Engineer: The target is large ribosomal subunit protein eL24: MEKRKCSFCGVAIEQGTGKLYARKDGTVFYFCSSKCQRNLNLGRIPRKVRWTEAGRKARGKAAK

The starting antibody Fv, numbered sequentially along each chain, is: VH: EVKLVESGGGLVKPGGSLKLSCAASGFSVEDYFMSWVRQTADKRLEWVASISIFGGLIYSGSVKGRFTISRDIARNILYLQMSSLRSEDTAMYYCARQSDIDLYIEHWGQGTLVTVSS VL: DVVVTQTPLSLPVSLGDQASISCRSSEVEDDDDELSDVEWYLQKPGQSPKLLIYKTSDRYPGVPDRFSGSGSGTDFTLKISRVEAEDLGVYYCFDHLPGSRKFGGGTKLEIK

Predicted complex (target, then binder):
Amino acid sequence: MEKRKCSFCGVAIEQGTGKLYARKDGTVFYFCSSKCQRNLNLGRIPRKVRWTEAGRKARGKAAK
Amino acid sequence: EVKLVESGGGLVKPGGSLKLSCAASGFSVEDYFMSWVRQTADKRLEWVASISIFGGLIYSGSVKGRFTISRDIARNILYLQMSSLRSEDTAMYYCARQSDIDLYIEHWGQGTLVTVSS
Amino acid sequence: DVVVTQTPLSLPVSLGDQASISCRSSEVEDDDDELSDVEWYLQKPGQSPKLLIYKTSDRYPGVPDRFSGSGSGTDFTLKISRVEAEDLGVYYCFDHLPGSRKFGGGTKLEIK
């Protein structure tokens, strides 16, 4: 089974947990929490935010 | 094919109001982060306002409290309600559709001209 | 307090020349931790802007490989290896910085 990752912070989400949002075109977003959904809703970009997996990678800090 | 068509621009006096429309086709306005971007006569570009797929509203400091971005999902239209207009609001107003996560502007309309003059 | 500065304002070239356009974004203190990177847009005469480059260096599909973006920190560059007539117009950089989304002032690429 493939683990789904949060569309904002990149944290792995256990199957059956978190929130799912499906667009009409079939694209799916996953959120580990309401915080991450709110950040995307406010127009924050994950790679620019220091506490996300993408942000840590962009700053040269590896996420293990 | 994605298409964005702005309308509602015109000449208005300072302190006046206008409502701009952007008719979208080829996608649902519900599904994408969308923005208004304006271009002044000197060709400078300025981001004005955005609405997220979850309905979050974001405004530049220069228009906050005076402009309202909204959408009509059923008609597939993005709006910009402008009030308390000033001469510095004179610009070509573009409707824009942004990419999913990284929010770069993939599609621009042709623009509608707003002139604020006494 | 974000400012995005673009140079030069005008860049006269002959067809076939290499062109280089600079974009400097304001410094953001690391403890607030939003990373700068830029997009590049081209507005040809009589047209709306179109995306060329995102994430500093990624070409949007359909953009010729003579366009390349580079940079890091606050300093970014767009290069055109051999200018063609279809490349003429105004180039803009754009940064999604904290509390602001800012375009550079534009660079008009035009024939000498």
């Amino acid at each position: 089974m493939e683990k789904r990752k949060c569309s904002f912070c990149g944290v792995a989400i256990e199957q059956g947990t978190g929130k799912l949002y499906a667009r009409k075109d079939g694209t799916v977003f996953y959120f580990c929490s309401s915080k991450c959904q709110r950040n995307l809703n406010l127009g924050r970009i994950p790679r620019k935010v220091r506490w996300t997996e993408a942000g840590r990678k962009a700053r040269g800090k590896a996420a293990k | 094919e994605v298409k964005l068509v702005e309308s509602g621009g015109g000449l208005v006096k300072p302190g006046g109001s206008l409502k701009l429309s952007c008719a979208a086709s080829g996608f649902s306005v519900e599904d994408y982060f969308m923005s208004w971007v304006r271009q002044t006569a000197d060709k400078r570009l300025e981001w004005v306002a955005s609405i997220s797929i979850f309905g979050g509203l974001i405004y530049s400091g220069s228009v906050k409290g005076r402009f309202t971005i909204s959408r009509d999902i059923a008609r597939n239209i993005l709006y910009l309600q402008m009030s308390s207009l000033r001469s510095e609001d004179t610009a070509m107003y573009y409707c824009a559709r942004q990419s999913d996560i990284d929010l770069y502007i993939e599609h621009w309309g042709q623009g509608t001209l707003v002139t604020v003059s006494s | 307090d974000v400012v995005v500065t673009q140079t030069p304002l005008s860049l006269p070239v002959s067809l076939g020349d290499q062109a280089s356009i600079s974009c400097r974004s304001s410094e953001v203190e690391d403890d607030d931790d939003e990373l700068s990177d830029v997009e590049w847009y081209l507005q040809k005469p009589g047209q709306s802007p179109k995306l060329l480059i995102y994430k500093t260096s990624d070409r949007y599909p359909g953009v010729p490989d003579r366009f390349s973006g580079s940079g890091s920190g606050t300093d970014f560059t767009l290069k055109i290896s051999r200018v063609e007539a279809e490349d003429l117009g105004v180039y803009y950089c754009f940064d999604h910085l904290p509390g602001s989304r800012k375009f550079g002032g534009g660079t008009k690429l035009e024939i000498k």

Analyst: Every structure and binding outcome here is a prediction, with no measurement behind it.

Engineer: What does light-chain D to Q at position 31 do?

Analyst: Predicted affinity is about the same, so the starting design remains the template. The aspartate only grazes target R50, and the glutamine makes no lasting contact, which suggests this charge contributes little.

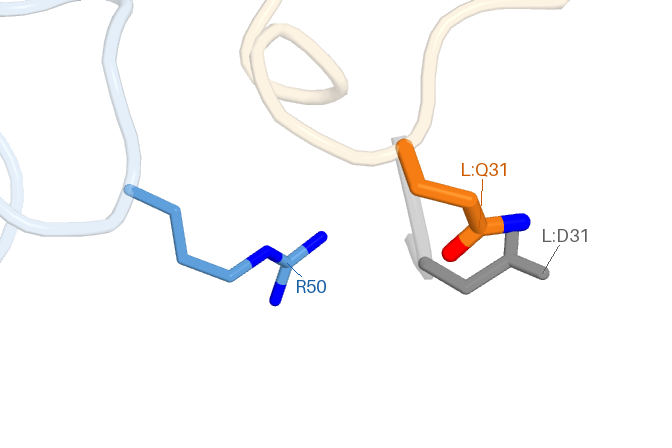
Light-chain D to Q at position 31, with the old side chain gray, the new one orange and target R50 blue. Each close-up shows one of several predicted models, with close polar atoms joined by dashes; the text follows the consensus of the predictions, so the two can differ.

Engineer: And heavy-chain D to E at position 31?

Analyst: This mutant comes out ahead in the prediction and becomes the template. Glutamate keeps the hydrogen bonds to target R23 and K24 and adds packing against K24. Its longer reach may relieve repulsion from target D25. The gain comes despite heavy-chain D102 losing its salt bridge to target R47.

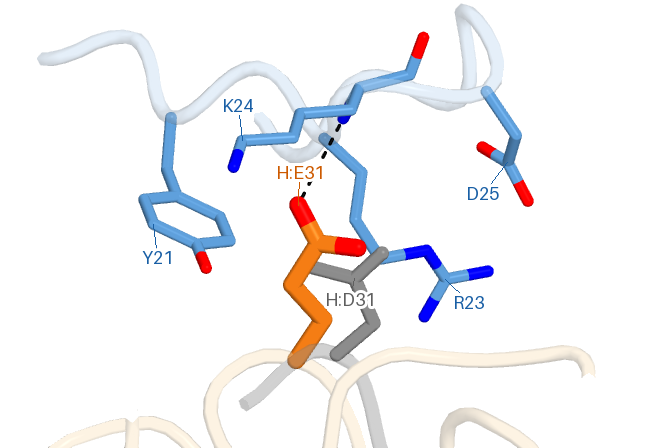
Heavy-chain D to E at position 31, beside target R23, K24 and D25.

Engineer: What about heavy-chain D to S at position 100 with I to T at position 101?

Analyst: The modelled interface deteriorates, and the template stays. Serine gives up the salt bridge to target R23 and contact with F29. Threonine merely brushes target I45, whereas isoleucine rests against F29 and P46. Either the lost charge or the lost hydrophobic bulk could be responsible.

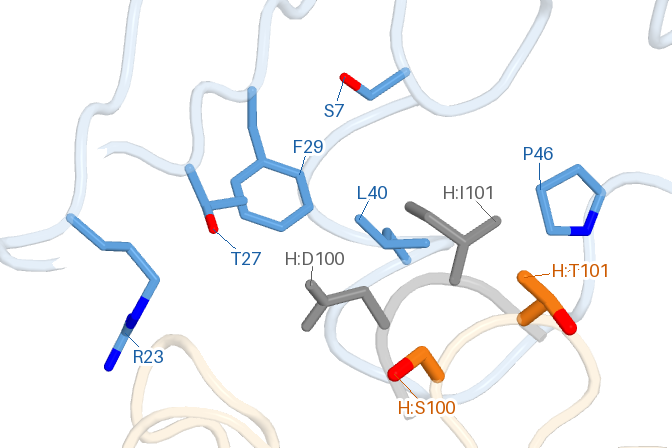
Heavy-chain D to S at position 100 and I to T at position 101, near target R23, F29 and P46.

Engineer: Suppose heavy-chain D to S at position 100 comes with G to D at position 56.

Analyst: Predicted affinity decreases sharply, so neither is kept. In the template, heavy-chain G56 hydrogen-bonds through its backbone to target N41, and heavy-chain D100 pairs with target R23. The mutant has no reliable placement, so its contacts cannot explain the loss.

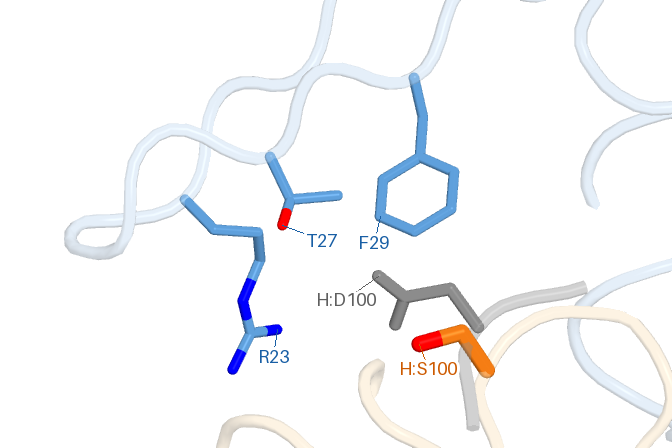
Heavy-chain D to S at position 100, near target R23, T27 and F29.

Engineer: How does light-chain D to R at position 32 fare?

Analyst: It finishes about level in the prediction and is not adopted. Slight contact with target R50 becomes a backbone hydrogen bond, and heavy-chain D102 regains its salt bridge to target R47. Placing a positive charge near a basic surface may offset those gains.

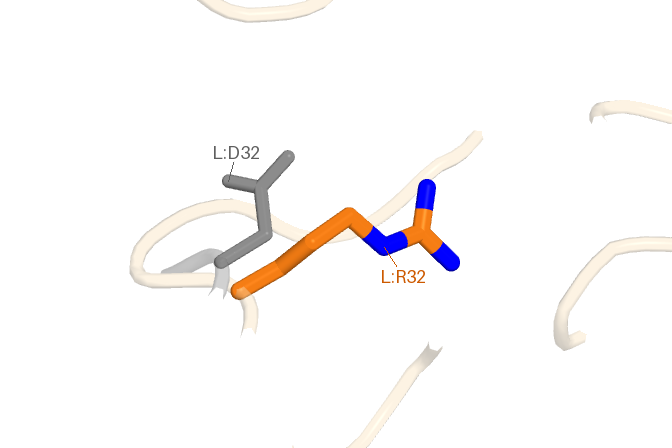
Light-chain D to R at position 32, with no target residue close enough to draw.

Engineer: And light-chain D to N at position 37?

Analyst: That mutant is far less likely to bind, by the model, and is dropped. The aspartate forms salt bridges with target R47 and K48; with asparagine, no convincing complex emerges. Since the side chains are similar in size, the charge is probably what matters.

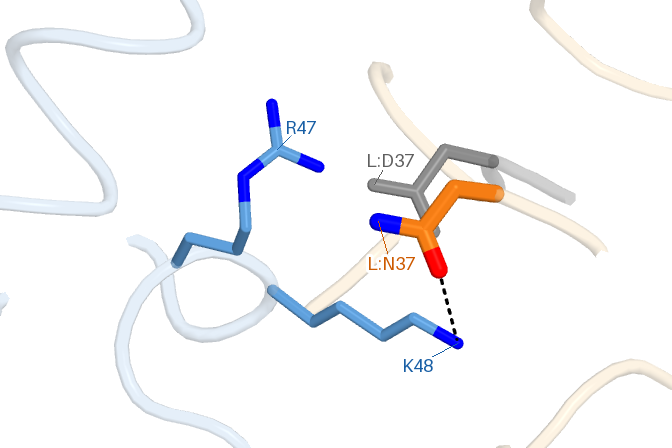
Light-chain D to N at position 37, beside target R47 and K48.

Engineer: What of heavy-chain I to V at position 101 plus light-chain L to M at position 35?

Analyst: It is expected to be a weaker binder, so the template holds. The isoleucine contacts target F29 and P46, while the leucine lies against target A58 and R59 and pairs backbones with K48. The mutant's arrangement is uncertain, and neither change can be singled out.

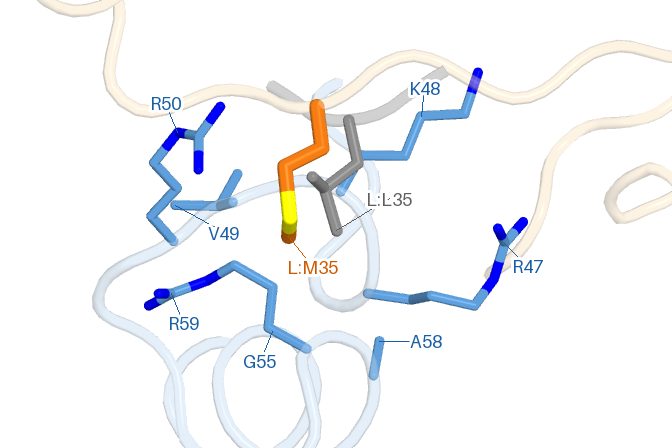
Light-chain L to M at position 35, near target K48, A58 and R59.

Engineer: What follows from heavy-chain I to Q at position 58?

Analyst: Predicted affinity increases, and the change is carried forward. Glutamine preserves the packing against target L42 and adds a hydrogen bond to the N41 backbone, which an isoleucine side chain cannot make. Heavy-chain D102 also recovers its salt bridge to target R47, though light-chain R101 loses a hydrogen bond to target G43.

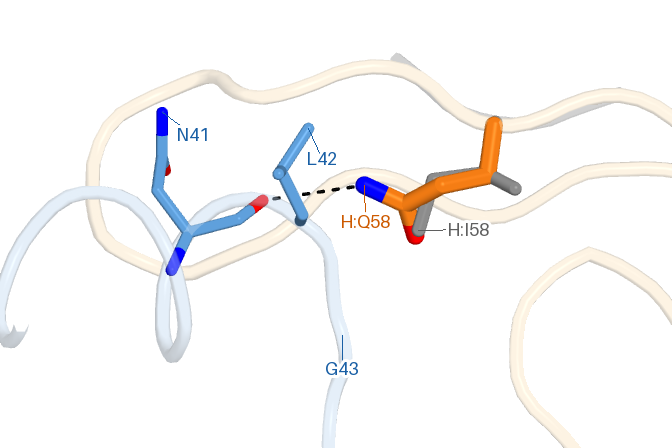
Heavy-chain I to Q at position 58, beside target N41, L42 and G43.

Engineer: Take heavy-chain G to A at position 56 with L to G at position 103.

Analyst: The pair comes out far behind in the prediction and is discarded. The template's glycine hydrogen-bonds to target N41, and its leucine covers target G43 and I45. Removing that cover could be costly, but the mutant yields no trustworthy structure to check.

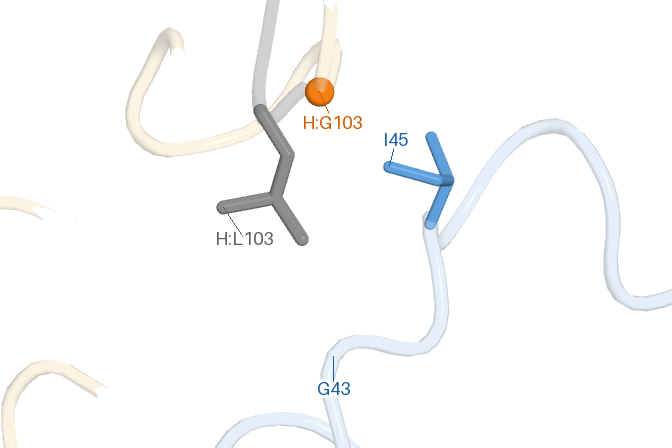
Heavy-chain L to G at position 103, beside target G43 and I45.

Engineer: How about heavy-chain E to R at position 30 and Y to D at position 32?

Analyst: Predicted affinity decreases, leaving the template in place. Position 30 loses a faint contact with target Y21, and heavy-chain I53 also loses its packing there. Aspartate forms a salt bridge with target R23 in place of tyrosine's packing. The ring may be worth more than the charge, though the arginine confounds that reading.

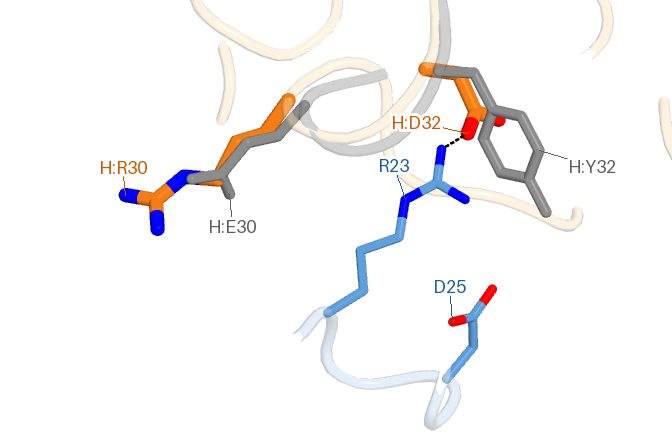
Heavy-chain E to R at position 30 and Y to D at position 32, near target R23 and D25.

Engineer: And heavy-chain L to G at position 103 alone?

Analyst: The modelled interface deteriorates greatly, so leucine stays. Glycine loses the packing on target G43 and scarcely reaches I45. This change could by itself account for the earlier result with alanine at heavy-chain position 56.

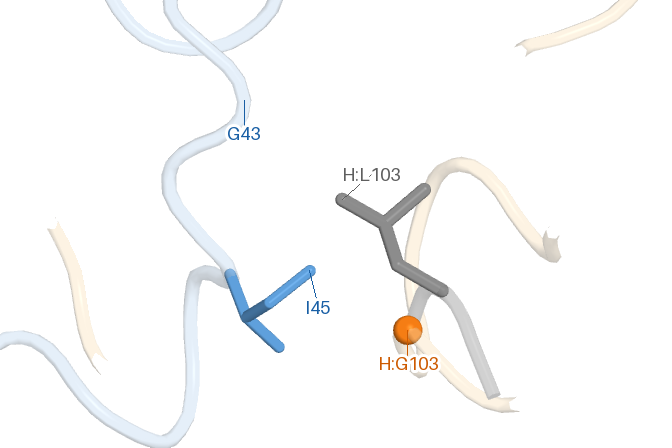
Heavy-chain L to G at position 103, shown with target G43 and I45.

Engineer: What about heavy-chain L to V at position 103?

Analyst: This is expected to be a much weaker binder too, with no dependable docked structure, and is set aside. Valine is hydrophobic but shorter, and it branches nearer the backbone. Both substitutions suggest that target G43 and I45 call for leucine's reach and shape.

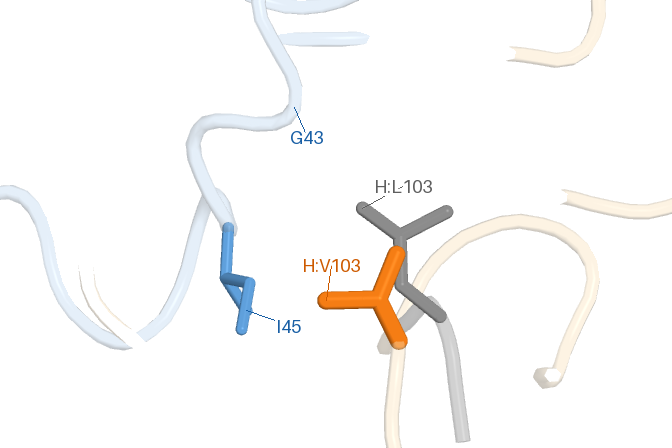
Heavy-chain L to V at position 103, beside target G43 and I45.

Engineer: Consider heavy-chain Q to H at position 98 with light-chain P to D at position 98.

Analyst: The mutant is more likely to bind, by the model, and both changes enter the template. Proline hardly meets target R44, whereas aspartate forms a salt bridge with it. That is a plausible source of the gain. Neither heavy-chain residue holds a target contact, but an indirect effect remains possible.

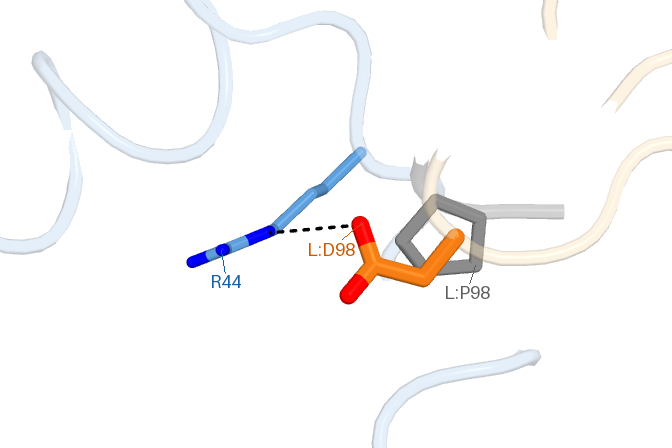
Light-chain P to D at position 98, beside target R44.

Engineer: What happens with heavy-chain S to G at position 52 and I to M at position 53?

Analyst: The modelled interface improves, and both are kept. Methionine retains the packing against target Y21 and F29, and its backbone gains a hydrogen bond to N41. However, heavy-chain positions 52 and 58 lose their hydrogen bonds to that residue's backbone. Glycine may let the loop settle differently, but the contacts do not clearly explain the gain.

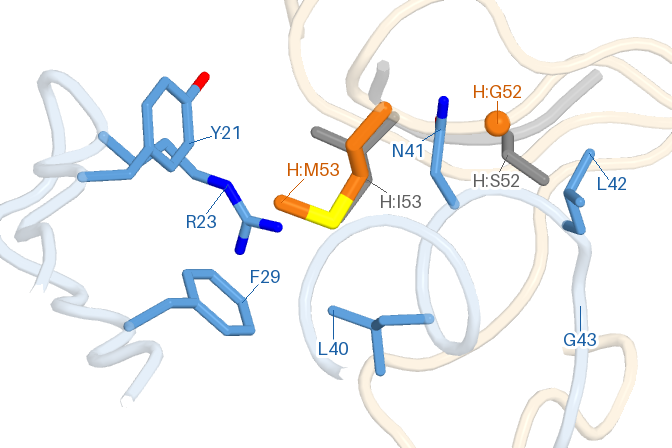
Heavy-chain S to G at position 52 and I to M at position 53, near target Y21, F29 and N41.

Engineer: And heavy-chain F to S at position 54 with I to M at position 101?

Analyst: Predicted affinity decreases steeply, so the template is unchanged. Serine still engages target N41 but loses the ring's contacts with Y21, F31 and Q37. Methionine keeps target F29 and trades P46 for S7 and L40. The missing aromatic ring is the likelier cause, though it is not isolated.

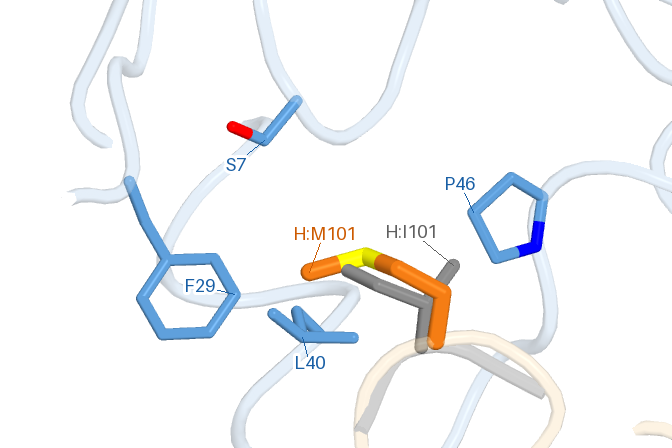
Heavy-chain I to M at position 101, among target S7, F29, L40 and P46.

Engineer: How do light-chain K to Y at position 55 and H to E at position 96 do?

Analyst: They come out behind in the prediction and are not retained. Tyrosine lies against target R47 as lysine does, but glutamate lacks histidine's hydrogen bond to the target G43 backbone. Light-chain D37 also loses its salt bridge to target K48, so the added acid may disturb existing charge pairs.

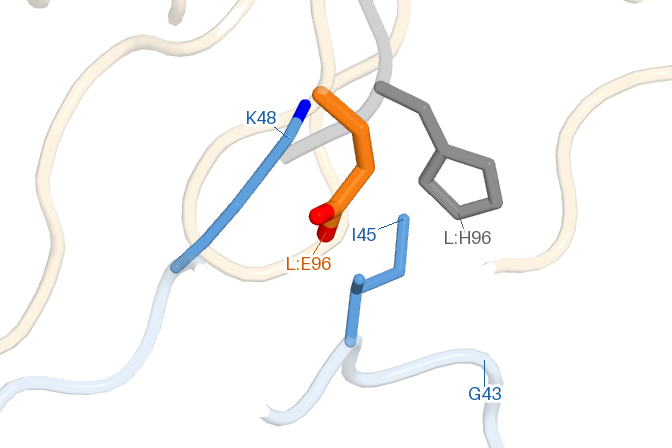
Light-chain H to E at position 96, near target G43, I45 and K48.

Engineer: What about heavy-chain I to L at position 101 with light-chain D to E at position 30?

Analyst: Predicted affinity holds about steady, and the template stands. Leucine keeps target F29 and exchanges P46 for S7, apparently an even trade. Neither acid at light-chain position 30 has a stable target contact.

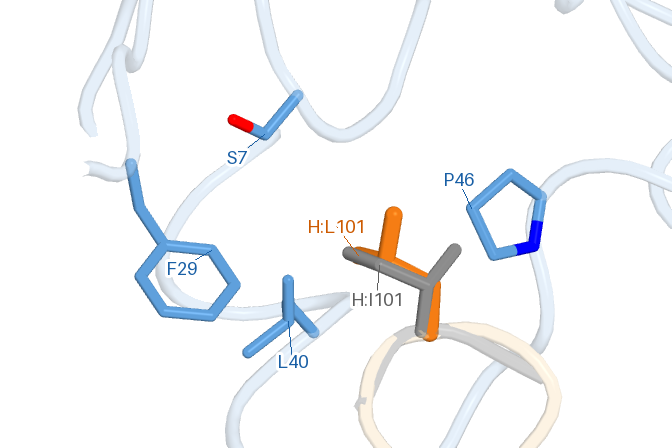
Heavy-chain I to L at position 101, among target S7, F29, L40 and P46.

Engineer: Which design is best overall?

Analyst: The current template, which is expected to be a far stronger binder than the start. It carries heavy-chain E31, G52, M53, Q58 and H98, plus light-chain D98: VH: EVKLVESGGGLVKPGGSLKLSCAASGFSVEEYFMSWVRQTADKRLEWVASIGMFGGLQYSGSVKGRFTISRDIARNILYLQMSSLRSEDTAMYYCARHSDIDLYIEHWGQGTLVTVSS VL: DVVVTQTPLSLPVSLGDQASISCRSSEVEDDDDELSDVEWYLQKPGQSPKLLIYKTSDRYPGVPDRFSGSGSGTDFTLKISRVEAEDLGVYYCFDHLDGSRKFGGGTKLEIK

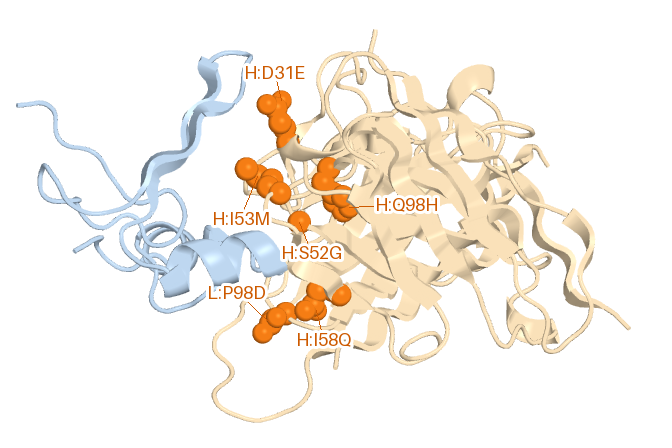
The final complex, with the target pale blue, the binder pale orange and side chains that differ from the start as orange spheres.

Engineer: So what does this target want from a binder?

Analyst: The predictions favor well-placed acids facing its basic residues: light-chain D37 at target R47 and K48 most clearly, and probably light-chain D98 at target R44 and heavy-chain D100 at target R23. They favor leucine at heavy-chain position 103, over target G43 and I45. Paired changes also point to an aromatic ring at heavy-chain position 54 and sizeable hydrophobic side chains at 53 and 101, around target Y21, F29 and F31. Long polar side chains suit heavy-chain positions 31 and 58, where they both pack and hydrogen-bond.

They disfavor neutralizing light-chain D37 or shortening heavy-chain L103. Less certainly, they disfavor shrinking heavy-chain F54 or I101, or replacing heavy-chain Y32, heavy-chain G56 or light-chain H96 with an acid, however basic the target is.